Student: The target is L-rhamnose mutarotase from the Terrabacteria group: MQRILSRTRLRAGREHEYDQTHATIPPELAERLRGAGVANWSIWRDGQDLVHLIEVEDYRAMRRSLADDPVNAAWQDVINPLLEADDDYSGNDDGVPLVWTLEGQA

The starting nanobody is: EVQLVESGGGVVQPGGSLRLSCAASGFTVSSGAMAWYRQAAGIERELIASIFPLGFASYVDSVKGRFTISRDNSENTMYLQMNSLRAEDTGLYYCARYGSRDSRKTYWGQGTLVTVSS

The two are predicted to dock like this:
Amino acid sequence: MQRILSRTRLRAGREHEYDQTHATIPPELAERLRGAGVANWSIWRDGQDLVHLIEVEDYRAMRRSLADDPVNAAWQDVINPLLEADDDYSGNDDGVPLVWTLEGQA
Amino acid sequence: EVQLVESGGGVVQPGGSLRLSCAASGFTVSSGAMAWYRQAAGIERELIASIFPLGFASYVDSVKGRFTISRDNSENTMYLQMNSLRAEDTGLYYCARYGSRDSRKTYWGQGTLVTVSS
């Protein structure tokens, strides 16, 4: 199980629309996330900045499997216009580098 | 060529009902996510309701329980059933079709005016 931190950023003035739009997601998308090994996905918003905490079996594999998923594509078509840059489903990174955890301290 | 044409707007008393239509051409209404937005005088368009290809519908809190988004694939048309209308529902109503990842262009209709007044 990996714990991944990721960031996206909203276009200015899109904060309220994002909160309304992302208050719920299609249940079929939630099922696709679970089927891709996602145990949990939380999003915090601080102004225009979005912080994602993702608990997933294999983050890169999850991103690649959903990149061409039609259910996710329909969702991304709604969300990506609110973002300064599209959310990256290439599977080519591990999110924001982890520096330190208390749990890792023996 | 993607086109969206709204109709069904009009003048109605508080508590009344209207059904808006969004006739689509150049794409199938079930092929992507679509939405209704409204714009009151002097403010930006606001999202009201959305519908996704497999039928999931979402609503903003101010219209939940009063408005219903739907579509009819045989008529290639999206609808907004508006019940229990209030003065605050007055505005221009636009249908929208979200563009694919490749285009990122949202397609808009011309708008249909809804006026709720006593």

Tutor: All structures and binding effects here are computed rather than measured, and they may be mistaken.

Student: Numbering sequentially along each chain, binder Arg104 in CDR3 lies against target Asp86 and forms a salt bridge with it, but is also near the like charge of target Arg11. Would you expect R104Y to destabilise the complex?

Tutor: Yes, the complex is likely destabilised. The tyrosine hydrogen-bonds to target Asn80 and Asp86 and rests against both and Pro81. These contacts, and relief from Arg11, apparently do not repay the lost salt bridge.

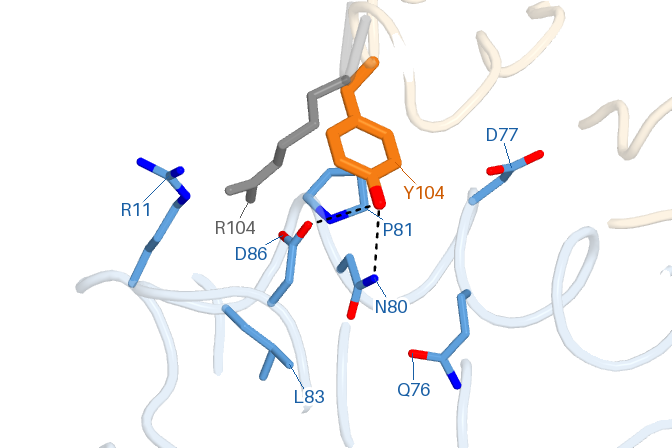
R104Y near target Arg11, Asn80, Pro81 and Asp86, with the old side chain gray, the new one orange and target residues blue. Only one of the repeated predictions is pictured each time, with dashes for its possible hydrogen bonds; the text follows the consensus of the predictions, so the two can differ.

Student: Binder Tyr98, also in CDR3, sits against target Asp77 and Val78. Does Y98F confer improved recognition of the target?

Tutor: No, predicted recognition worsens greatly, and the mutant cannot be placed reliably on the target. Only a hydroxyl is removed, and it has no modelled hydrogen bond to the target, so the contacts do not explain the loss.

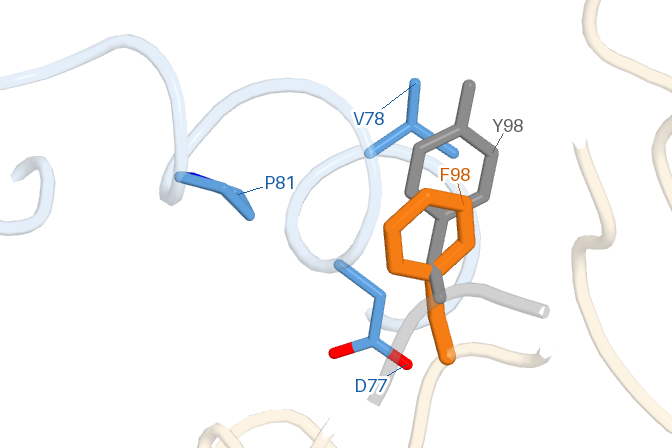
Y98F beside target Asp77, Val78 and Pro81.

Student: The next binder residue, Gly99, only grazes target Asp77. Is G99A likely to strengthen binding?

Tutor: No, it probably weakens it severely, leaving no dependable binding mode. Glycine allows backbone angles that other residues disfavour, and CDR3 may need that freedom here.

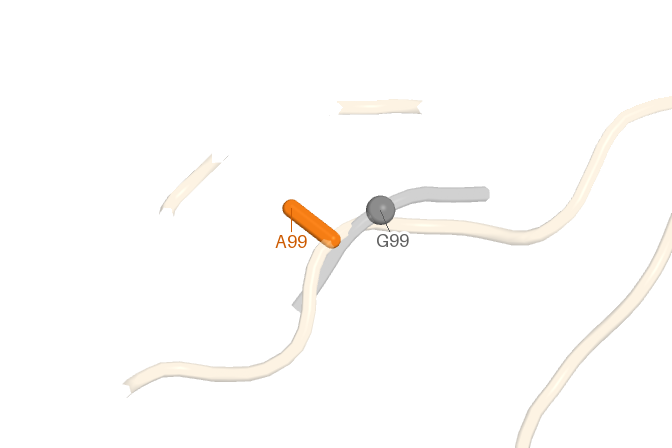
G99A, with no target residue near enough to be drawn.

Student: Binder Ser100 also makes only marginal contact with target Asp77. Is binding lost with S100T?

Tutor: No, predicted binding improves, and this mutant becomes the parent sequence. Threonine still only brushes Asp77, so no new contact accounts for the gain. Its branched side chain may help set the shape of the loop.

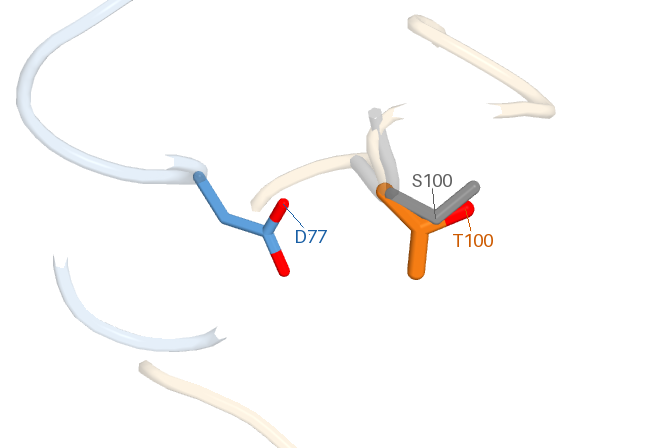
S100T beside target Asp77.

Student: In this parent sequence, binder Tyr98 leans on target Val78. Would you expect Y98V to destabilise the complex?

Tutor: Yes, it is likely much less stable, with no convincing bound arrangement. Valine is hydrophobic but short, and may fail to span the distance to Val78 as a ring does.

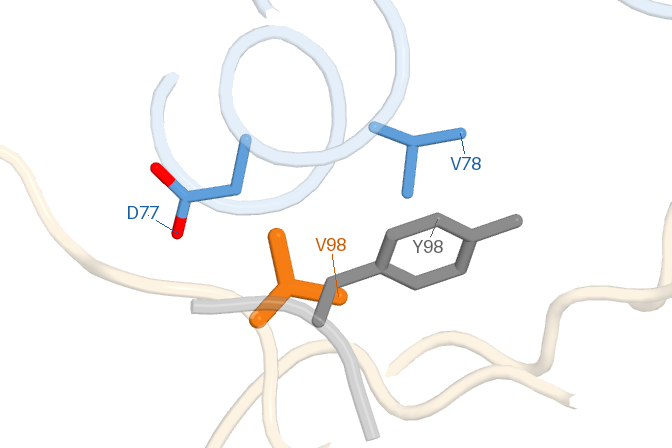
Y98V near target Asp77 and Val78.

Student: Does Y98N, putting a polar amide in place of that ring against target Val78, improve recognition?

Tutor: No, predicted recognition is far worse, and the binder's placement is again uncertain. Asparagine offers little nonpolar surface to a valine. With small polar and small nonpolar replacements both faring badly, ring size or shape seems to matter.

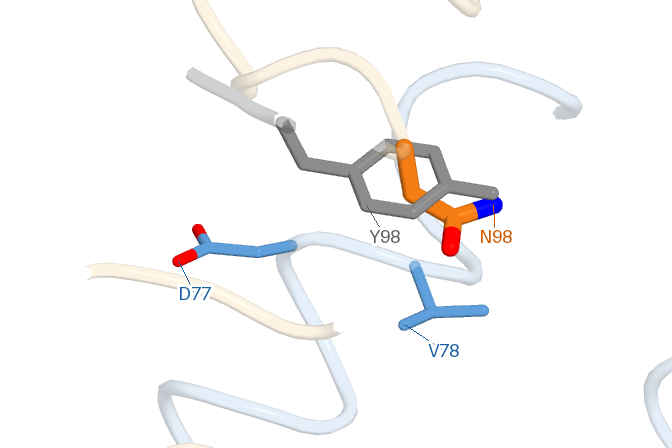
Y98N near target Asp77 and Val78.

Student: Binder Arg104 still forms its salt bridge with target Asp86. With Thr100 present, is R104Y likely to strengthen binding?

Tutor: No, it probably weakens it, this time drastically, and no trustworthy complex emerges. Losses in both backgrounds suggest that a positive charge suits Asp86 better than a neutral hydrogen-bond donor does.

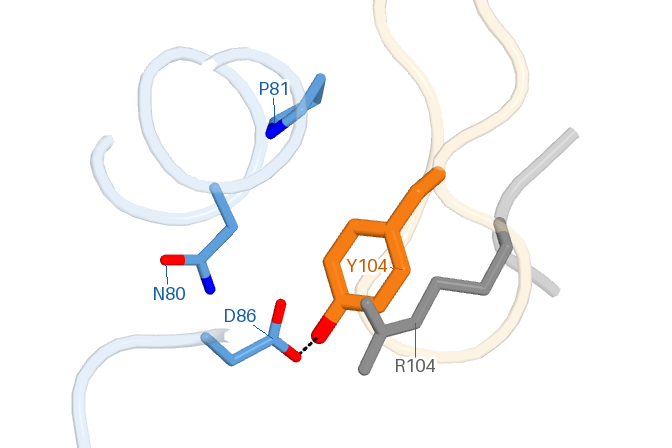
R104Y near target Asn80, Pro81 and Asp86.

Student: In CDR2, binder Phe52 nestles against target Pro26, Ala74, Trp75 and Val78, while binder Leu54 touches target Glu28. Is binding lost with F52W+L54A?

Tutor: Yes, predicted binding declines steeply, and the mutant has no well-defined fit. Tryptophan may be too large for that hydrophobic patch, and alanine may give up useful packing. Because they come together, neither substitution can be blamed alone.

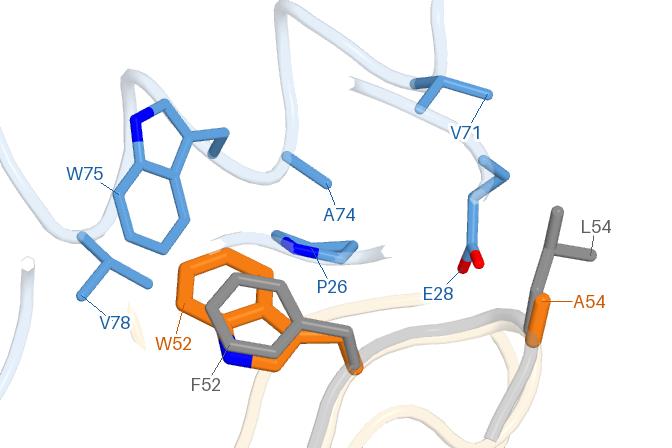
F52W+L54A laid onto the parent sequence's pose, with target Pro26, Glu28, Ala74, Trp75 and Val78.

Student: Binder Arg101 in CDR3 hydrogen-bonds to the backbone of target Ala67, and its own backbone bonds to target Asp77. Would you expect R101M to destabilise the complex?

Tutor: Yes, stability likely falls. Both hydrogen bonds disappear, and methionine lies against target Asp86 instead. Its side chain is long but cannot donate a hydrogen bond, so the loop plausibly loses an anchor and shifts.

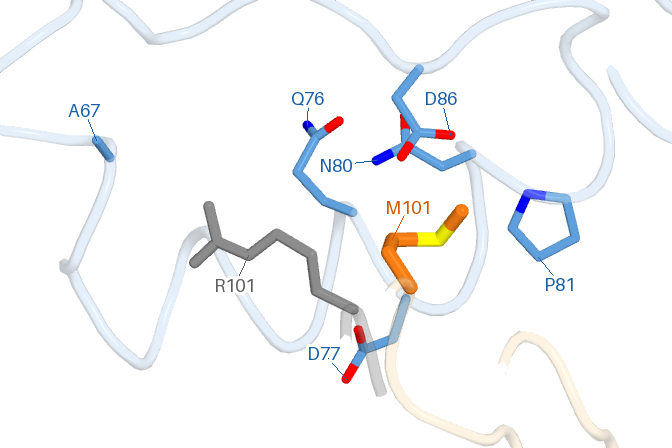
R101M with target Ala67, Asp77 and Asp86.

Student: Binder Phe56 in CDR2 covers target Ile25, Pro26 and Pro27. Does F56N confer improved recognition?

Tutor: No, recognition is predicted to worsen sharply, with no reliable docking. Aromatic rings pack well against prolines, and a small amide is probably a poor match for this nonpolar stretch.

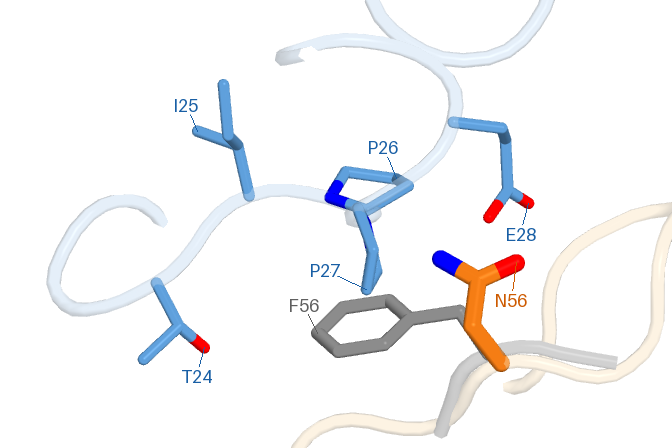
F56N laid onto the parent sequence's pose, beside target Ile25, Pro26 and Pro27.

Student: Is F56E, which swaps the ring on those same target residues for a longer, charged side chain, likely to strengthen binding?

Tutor: No, it probably weakens it greatly, and the bound geometry is unresolved. Besides losing the ring, the binder would have to strip water from a carboxylate against a surface offering no compensating charge. Nearby target Glu28 might also repel it.

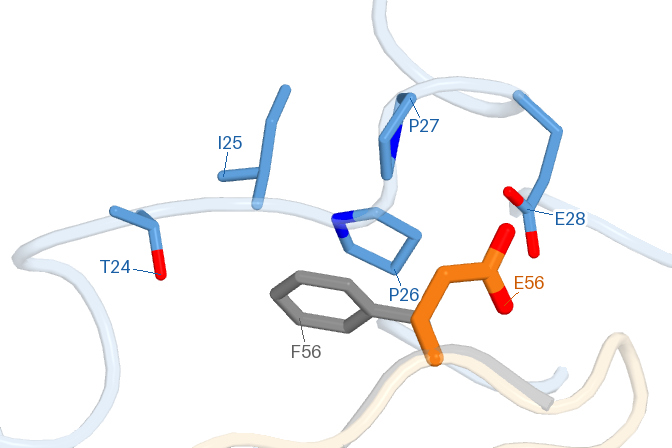
F56E laid onto the parent sequence's pose, beside target Ile25, Pro26, Pro27 and Glu28.

Student: Also in CDR2, binder Leu54 touches target Glu28, and binder Ser58 scarcely reaches target Thr24. Is binding lost with L54F+S58N?

Tutor: No, a gain is predicted, and both substitutions join Thr100 in the parent sequence. Phe54 spreads over target Pro26, Glu28 and Val71, and Asn58 hydrogen-bonds to the backbone of target Thr21. Elsewhere, binder Tyr37 gains packing against target Glu17 and binder Arg101 gains a salt bridge with target Asp68, while binder Phe52 loses contact with Pro26. The broader ring and the longer polar side chain could each help, but their contributions cannot be separated.

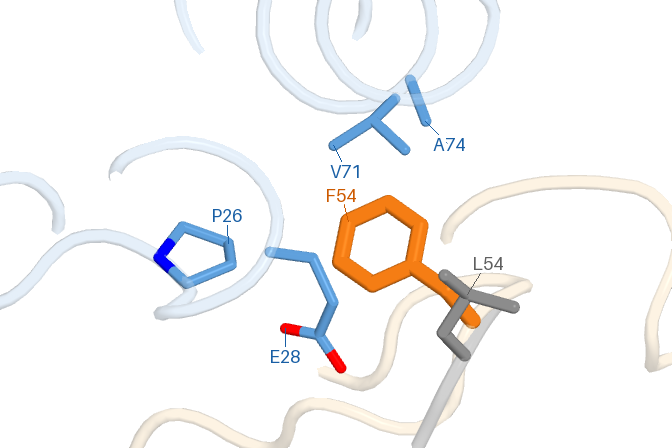
L54F among target Pro26, Glu28, Val71 and Ala74.

Student: Binder Phe56 still covers target Ile25, Pro26 and Pro27, and binder Tyr98 meets target Val78. Would you expect F56V+Y98D to destabilise the complex?

Tutor: Yes, it is likely destabilised severely, with no credible binding mode. Two aromatic contacts are removed at once. The result fits the earlier losses at each position, though it does not tell us whether valine alone would be tolerated at 56.

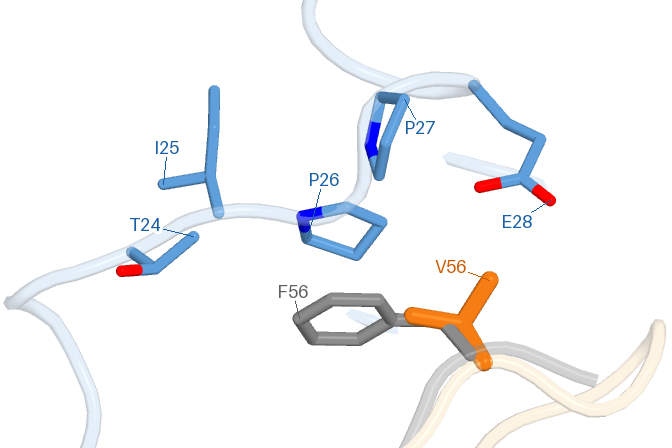
F56V from the double mutant, laid onto the parent sequence's pose beside target Ile25, Pro26 and Pro27.

Student: Y98F keeps a ring where binder Tyr98 meets target Val78. Does it improve recognition now that CDR2 has changed?

Tutor: No, predicted recognition worsens, though less than with this substitution before. Phe98 keeps the Val78 contact, but binder Tyr37 loses its packing against target Glu17. Any benefit of the hydroxyl seems indirect and may depend on the surrounding residues.

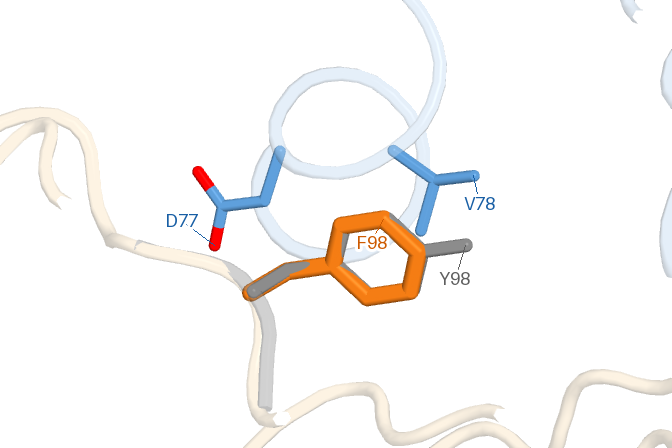
Y98F beside target Asp77 and Val78.

Student: With binder Phe56 on target Ile25, Pro26 and Pro27, and binder Gly99 just skimming target Asp77, is binding lost with F56P+G99F?

Tutor: Yes, a large decline is predicted, and the binder finds no clear position. Proline removes the aromatic face and restricts the CDR2 backbone, while phenylalanine adds bulk where even alanine fares badly. Either could be enough.

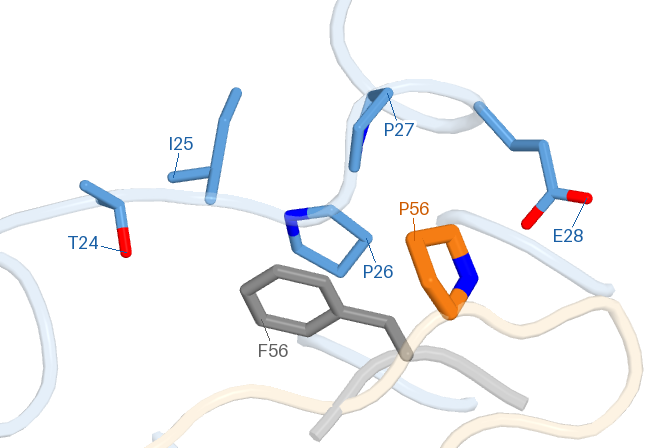
F56P beside target Ile25, Pro26 and Pro27.

Student: Binder Ala33 in CDR1 is only just within reach of target Ala74 and Val78. Is A33V likely to strengthen binding?

Tutor: Yes, likely, and Val33 enters the parent sequence. It packs against both residues, which lie one turn apart on a target helix. Its extra methyl groups probably fill a small hydrophobic gap, and the gain comes despite binder Tyr37 losing its packing against target Glu17.

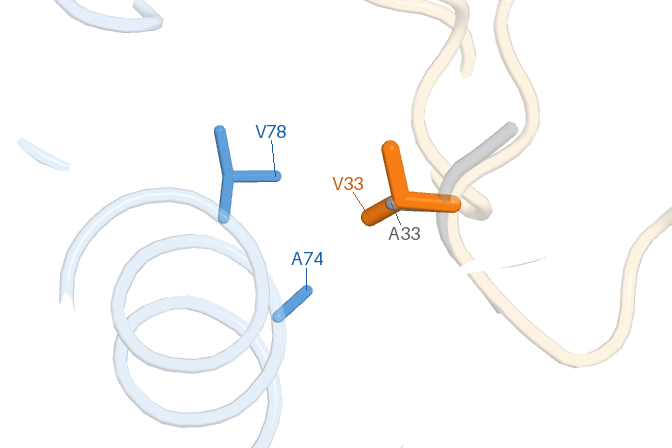
A33V beside target Ala74 and Val78.

Student: Binder Tyr98 now shares target Val78 with binder Val33. Would you expect Y98F to destabilise this complex?

Tutor: No, complex stability likely stays about the same, and the parent sequence keeps Tyr98. Phe98 still contacts Val78, although binder Tyr37 loses its hydrogen bond to target Glu17. Perhaps the added packing from Val33 makes the hydroxyl dispensable.

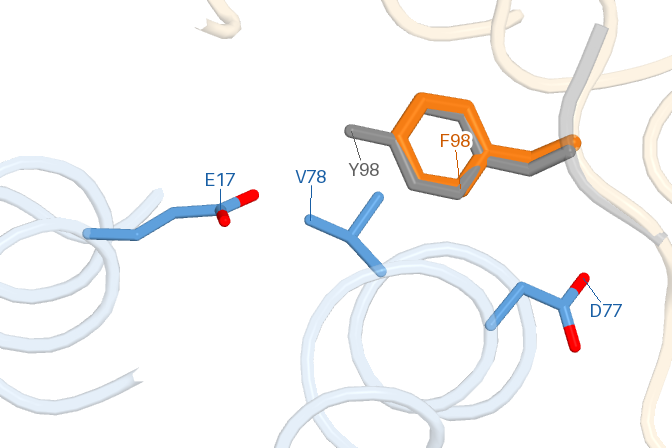
Y98F with target Glu17, Asp77 and Val78.

Student: Which design is best overall?

Tutor: The one carrying A33V+L54F+S58N+S100T. It is predicted to bind far better than the starting nanobody, and its interface is modelled with confidence.

Its sequence is: EVQLVESGGGVVQPGGSLRLSCAASGFTVSSGVMAWYRQAAGIERELIASIFPFGFANYVDSVKGRFTISRDNSENTMYLQMNSLRAEDTGLYYCARYGTRDSRKTYWGQGTLVTVSS

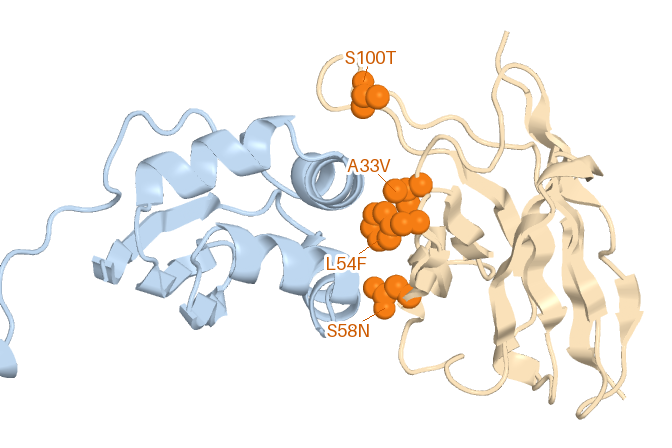
The whole final complex, with the target pale blue, the binder pale orange and the side chains that differ from the start as orange spheres.

Student: What does this target want from a binder?

Tutor: The predictions favour hydrophobic cover on two neighbouring patches. On the target helix bearing Ala74, Trp75 and Val78, that means binder Val33, Phe52, Pro53 and a ring at 98, where tyrosine is safer than phenylalanine. On the target stretch from Thr24 to Glu28, it means binder Phe56 and Phe54, although the gain with Phe54 is seen only alongside Asn58.

Polar contacts complete the modelled interface. Binder Arg104 pairs with target Asp86, the backbone of binder Arg101 bonds to target Asp77, and binder Asn58 bonds to the backbone of target Thr21. In the binder framework, Tyr37 and Leu47 meet target Glu17, and Val60 and Asp61 meet target Gln20, though no substitution tests their importance.

In CDR3, the predictions favour glycine at 99 and threonine at 100, although neither makes much contact. They disfavour trading the rings at 56 and 98 for small or charged side chains, replacing Arg101 or Arg104 with the neutral residues tried, and combining a larger ring at 52 with a shorter side chain at 54.